# Shaping a minibinder against adenosine monophosphate-protein transferase

The starting design is a helical minibinder of 84 residues with no reliably predicted position on its target, adenosine monophosphate-protein transferase. All structures and binding outcomes here are computer predictions, not measurements.

Target sequence: MVRIEVIDIEKPEGVEVIIGQGNFSIFTVDDLARALLTAVPGIKFGIAMNEAKPQLTRYTGNDPELEALAAKNAVKIGAGHVFVILMKNAYPINVLNTIKNHPAVAMIYGASENPFQVIVAETELGRAVIGVVDGKAANKIETDEQKKERRELVEKIGYKID

Starting binder: GPVIAALEALLARLRAQGGRPVSDADREEVKAVLRELIDFFDRHGDPDASDFTRNALEKVDEYDAAQIIAYLEFLLRIAREAAQ

Here is the predicted structure of the unmutated complex.
């Protein structure tokens, strides 16, 4: 029997979340935390990771609220080897390559500032992440004016589409 | 209560120091307050807050002034919530 559960990610507005899974046998949450600090000076973050043996949520960071929330969210997800990063003063594009290339990281499920949910399946063995909900469903196709506005914003922040 | 008042006074002093390195004496006071907070959270039946505080105590010698202030501010907030 498989039971489906939706886990609301608790985080303040404006905080980015990254949810992934890895194998941290000789690496720890501290090794991933060091990678974030190297990638983005001034990052504020909390990171938590669920171990299967012992069955504990490990955590670290440099922002006490984000550390506590990352741990709380990871426990709520409960899936083994899942990690949760909550961060501010950084964007996912600043860190995703560092995370993806980390030797202990197997996959990333999602990265977003939006309201976020994790969908888990519970089995006799444990819990699995089967999907994420990243913000509200899309329901409209942009107009030509909205496309122009989008491109002007990108140019304003120094990022050109050529 | 008395641990909350001690924490408030300690934060006021550390903030007034403007980010200067924390003195050895002030570090010992931070540790003493963290130990009292551990007992406080245990008495209020909050093992998660108690464990968080133990982890902060273990790492406090590695923290700079800004980090110490951030951790104490967070602990003050949850201690006030527990006291209500």
């Amino acid at each position: 029997m498989v039971r489906i559960e939706v886990i609301d990610i608790e985080k303040p507005e404006g905080v980015e979340v990254i949810i992934g899974q890895g194998n941290f046998s000789i690496f720890t949450v501290d090794d991933l935390a060091r990678a974030l600090l190297t990638a983005v000076p001034g990052i504020k973050f909390g990171i938590a990771m669920n171990e299967a043996k012992p069955q504990l949520t490990r955590y670290t960071g440099n922002d006490p609220e984000l550390e506590a929330l990352a741990a709380k969210n990871a426990v709520k997800i409960g899936a083994g080897h899942v990690f949760v990063i909550l961060m501010k003063n950084a964007y996912p594009i600043n860190v995703l390559n560092t995370i993806k290339n980390h030797p202990a990281v197997a996959m990333i499920y999602g990265a977003s500032e939006n309201p976020f949910q994790v969908i888990v399946a519970e089995t006799e063995l444990g819990r699995a992440v089967i999907g994420v909900v990243d913000g509200k469903a899309a329901n409209k196709i942009e107009t030509d004016e909205q496309k122009k506005e989008r491109r002007e914003l990108v140019e304003k922040i120094g990022y050109k589409i050529d | 209560g008395p641990v909350i008042a001690a924490l408030e006074a300690l934060l006021a002093r550390l903030r007034a120091q403007g980010g200067r390195p924390v003195s050895d004496a002030d570090r010992e006071e931070v540790k003493a307050v963290l130990r009292e907070l551990i007992d406080f959270f245990d008495r209020h039946g909050d093992p998660d807050a108690s464990d968080f505080t133990r982890n902060a105590l273990e790492k406090v010698d590695e923290y700079d002034a800004a980090q110490i202030i951030a951790y104490l501010e967070f602990l003050l907030r949850i201690a006030r919530e527990a006291a209500q």

Replacements are always in the binder. Each variant is built on and compared with the reference, the best design up to that point.

## Side chains on binder helices 3 and 4

What does D48F do in helix 3, where Asp48 has no contacts we can assign? It is predicted to improve binding and becomes the reference. The binder now settles on the target, with Phe48 against target Ala68 and Ala71. These small helical residues probably offer a nonpolar patch that suits a ring better than a carboxylate.

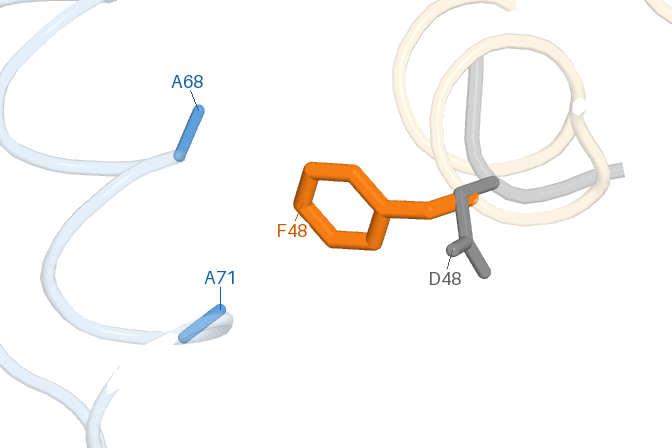
D48F beside target Ala68 and Ala71, with the old side chain gray, the new one orange and target residues blue. Each close-up shows one of several predicted models, with close polar atoms joined by dashes; some don't hold up in repeat predictions, and the text doesn't count them.

Binder Tyr71, in helix 4, touches target Pro64 and Glu67 and hydrogen-bonds to that glutamate. What happens with Y71V? Predicted binding is severely impaired, and no reliable pose remains. Valine likely falls short in both reach and hydrogen bonding.

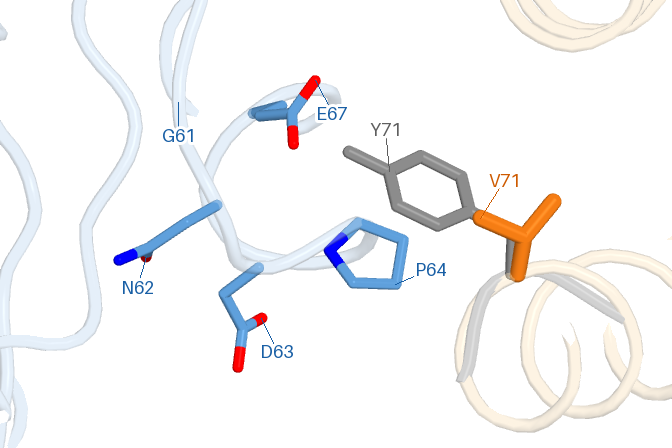
Y71V overlaid on the reference pose, near target Pro64 and Glu67.

How about F48T+F52L, when Phe48 covers target Ala68 and Ala71, and Phe52 meets target Tyr59, Pro64 and Ala68? The pair is predicted to impair binding greatly, leaving the binder's placement uncertain. Two rings give way to smaller side chains, presumably costing nonpolar contact, though we cannot divide the blame.

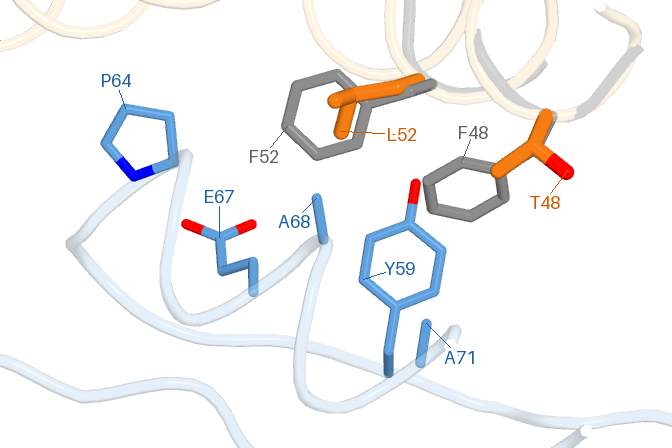
F48T+F52L overlaid on the reference pose, with target Tyr59, Pro64, Ala68 and Ala71.

Ala70, in helix 4, rests against target Pro64. What does A70W bring? It brings a large predicted impairment and no dependable pose. There may be too little room for an indole beside the proline.

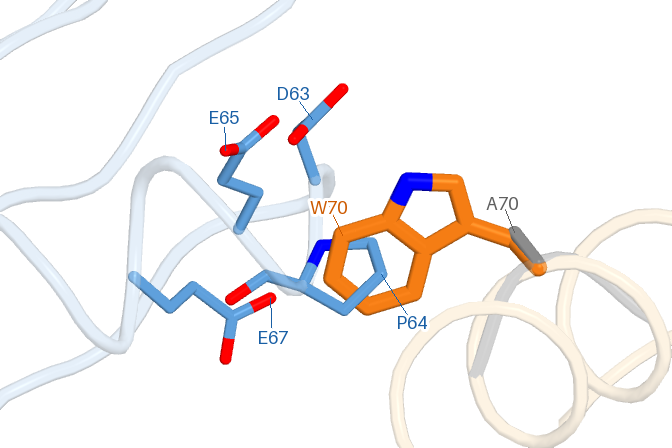
A70W overlaid on the reference pose, near target Asp63, Pro64 and Glu65.

All three old residues in F52L+A70I+Y71K touch target Pro64, and Tyr71 also bonds to target Glu67. How does this variant fare? Binding is predicted to be heavily impaired, with no clear docking position. Lysine could in principle pair with the glutamate, but two rings are gone and position 70 is bulkier, and any of these changes might be responsible.

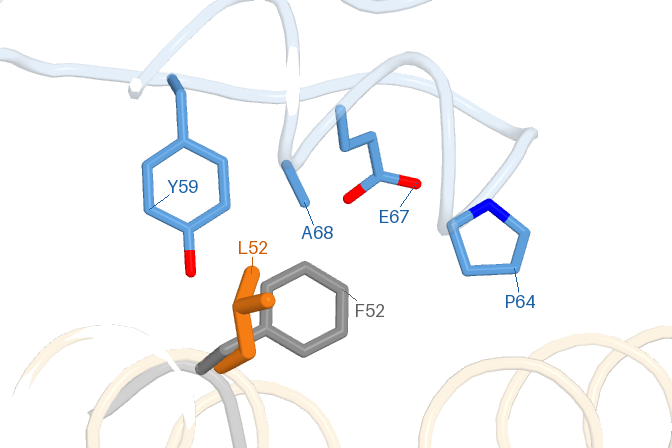
F52L from this variant, overlaid on the reference pose near target Tyr59, Pro64 and Ala68.

## Helix 4 and its neighbours at the interface

Binder Gln67 has no lasting contact with the target. What follows from Q67R? Predicted binding is essentially unchanged, so the reference stands. Arg67 forms a salt bridge with target Glu67 and a hydrogen bond to the backbone of target Gly61. However, binder Tyr71 stops packing against that glutamate, so gain and loss may cancel.

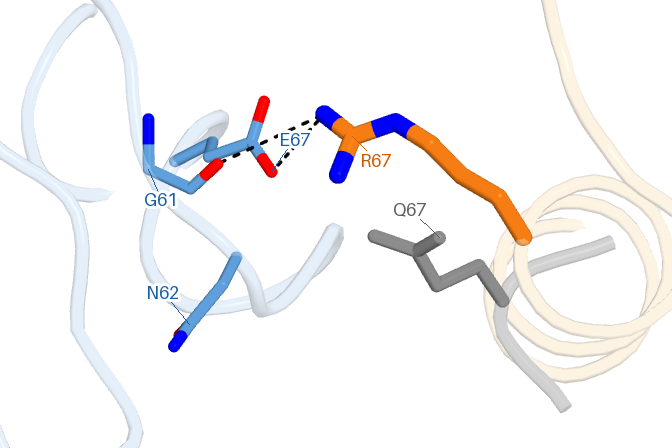
Q67R with target Gly61, Asn62 and Glu67.

Phe48 covers the two target alanines, Phe74 lies against target Pro64, Glu65 and Ala68, and Arg77 forms a salt bridge with target Glu65. What comes of F48M+F74M+R77Q? The variant is predicted to impair binding sharply and has no trustworthy pose. Flexible methionines may replace flat rings poorly, and glutamine lacks the charge, but these effects are not separated.

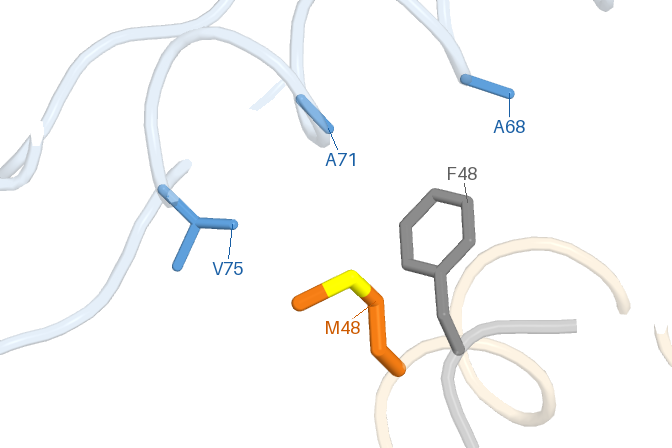
F48M from this variant, with target Ala68, Ala71 and Val75.

And A70R+F74H, which changes two of the residues touching target Pro64? A major impairment is predicted, and the pose becomes uncertain. Arginine might crowd the proline, or histidine might be too small and polar to stand in for Phe74.

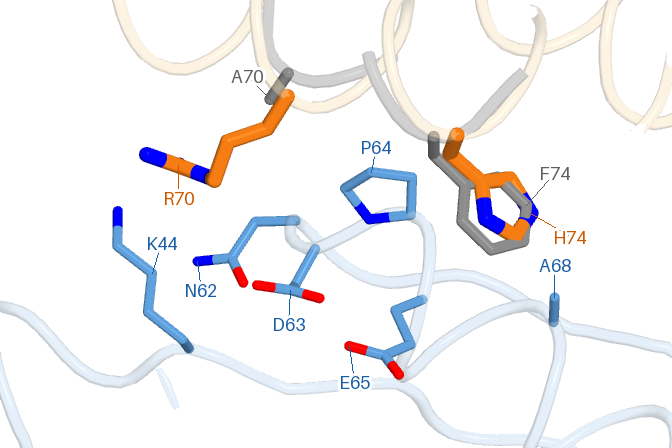
A70R+F74H near target Asp63, Pro64, Glu65 and Ala68.

Y71W+F74Y exchanges the ring bonded to target Glu67 and the ring over target Pro64, Glu65 and Ala68 for other aromatics. What is the result? Predicted binding is again badly impaired, with no settled pose. Aromatic character alone is apparently insufficient, though this variant cannot say which replacement is at fault.

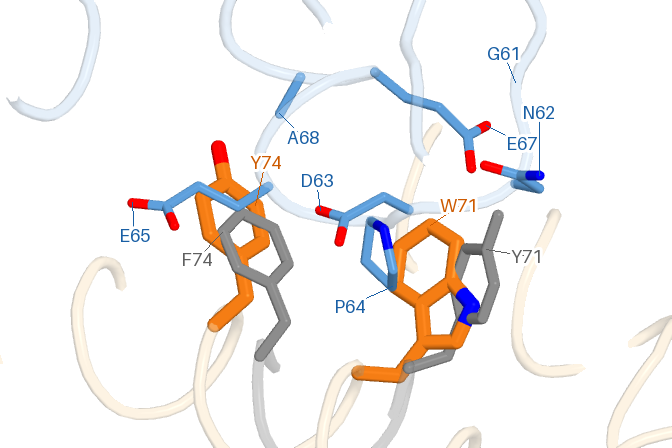
Y71W+F74Y near target Pro64, Glu65, Glu67 and Ala68.

What about Q67R+F74Y, which alters the uninvolved Gln67 and that same Phe74 over target Pro64, Glu65 and Ala68? This pair is predicted to improve binding, and both replacements enter the reference. Tyr74 keeps all three partners. Arg67 again bonds to target Gly61 and Glu67, while binder Tyr71 again loses its packing on the glutamate.

Since Q67R alone was neutral, Tyr74 seems to help, at least alongside Arg67, although no new contact explains how. This also points suspicion at Trp71 in the previous variant.

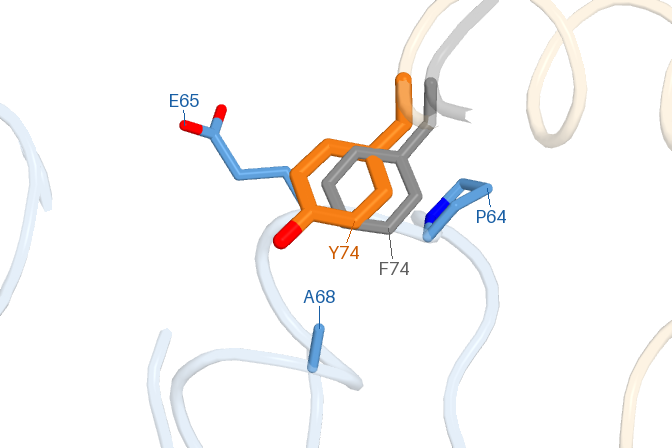
F74Y from this variant, with target Pro64, Glu65 and Ala68.

## Positions in and around the contact face

Neither Ala49 in helix 3 nor Ile69 in helix 4 touches the target consistently. What does A49M+I69R do? It is predicted to improve binding greatly and becomes the reference. Neither new side chain makes a stable target contact, but Phe52 now also packs against target Glu67. A shift in how the helices sit is possible, yet the contacts do not account for so large a gain or show which replacement supplies it.

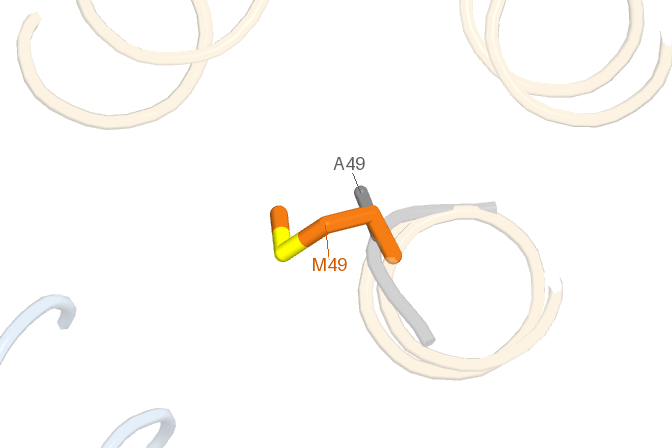
A49M from this variant, with no target residue near enough to be drawn.

Returning to Ala70 against target Pro64, what is the effect of A70D? Predicted binding hardly moves, and the replacement is not kept. Asp70 still touches the proline, suggesting that a short side chain fits here even when charged.

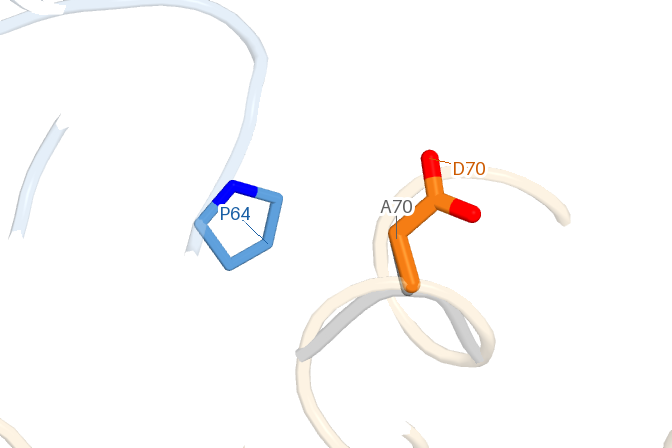
A70D beside target Pro64.

Arg77 pairs with target Glu65. How does R77Y compare? It is predicted to impair binding, and the reference keeps its arginine. Tyr77 finds no regular partner on the target, so the lost salt bridge is the likely cost.

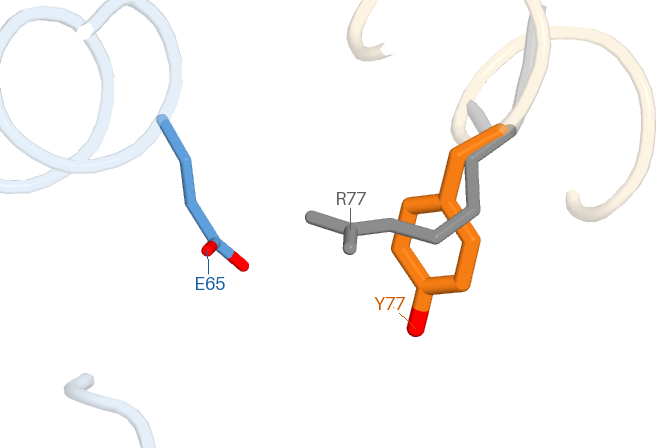
R77Y beside target Glu65.

In S50A+L57R+A70D, Ser50 and Leu57 of helix 3 lack persistent target contacts, while Ala70 touches target Pro64. Where does this lead? Binding is predicted to improve, and all three replacements are carried forward. Asp70 stays on the proline, and neither Ala50 nor Arg57 engages the target. As A70D alone was neutral, the gain probably involves the other replacements. Alanine may steady the helix, but the contacts offer no explanation.

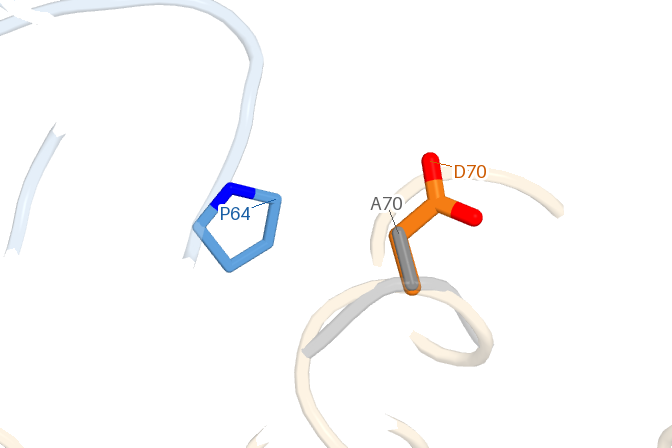
A70D from this variant, next to target Pro64.

Phe48 now touches target Ala68, Ala71 and Lys72, Phe52 meets target Tyr59, Glu67 and Ala68, and Asp70 sits on target Pro64. What does F48S+F52L+D70F do? It is predicted to impair binding severely, with no credible pose, and is set aside. Both the loss of two rings and added bulk at position 70 are plausible causes.

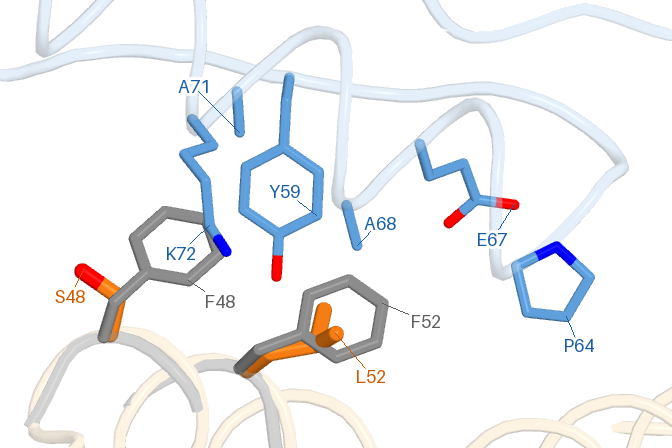
F48S+F52L from this variant, overlaid on the reference pose near target Tyr59, Ala68, Ala71 and Lys72.

## What the target asks of a binder

The best design carries D48F+A49M+S50A+L57R+Q67R+I69R+A70D+F74Y. It has a confidently modelled interface and is predicted to bind far better than the start.

Final binder: GPVIAALEALLARLRAQGGRPVSDADREEVKAVLRELIDFFDRHGDPFMADFTRNAREKVDEYDAARIRDYLEYLLRIAREAAQ

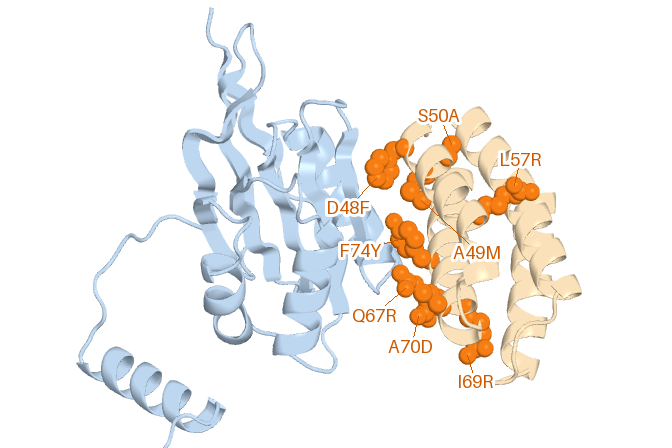
The final complex, with the target pale blue, the binder pale orange and side chains that differ from the start as orange spheres.

The predictions favor four aromatic binder residues over the target helix running from Pro64 to Lys72. Phe48 covers target Ala68, Ala71 and Lys72, and Phe52 bridges from that helix to target Tyr59 on a strand. Tyr71 and Tyr74 both lie against target Pro64, with Tyr71 also hydrogen-bonding to target Glu67. Single replacements support the rings at 48 and 71, whereas 52 and 74 were changed only in combinations.

Around these rings, the predictions favor polar partners, especially binder Arg77 for target Glu65. Binder Arg67 reaches target Glu67 and the Gly61 backbone, though it brings no gain alone, and binder Asn55, never varied, hydrogen-bonds to target Tyr59. Position 70 appears to need something short, such as alanine or aspartate. The groups of replacements that include Met49, Arg69, Ala50 and Arg57 are also favored, although these residues make no steady target contact.

The changes to avoid, on these predictions, are trading the rings for smaller or flexible side chains, placing bulk at position 70, removing the positive charge at 77 and, less certainly, putting tryptophan at 71.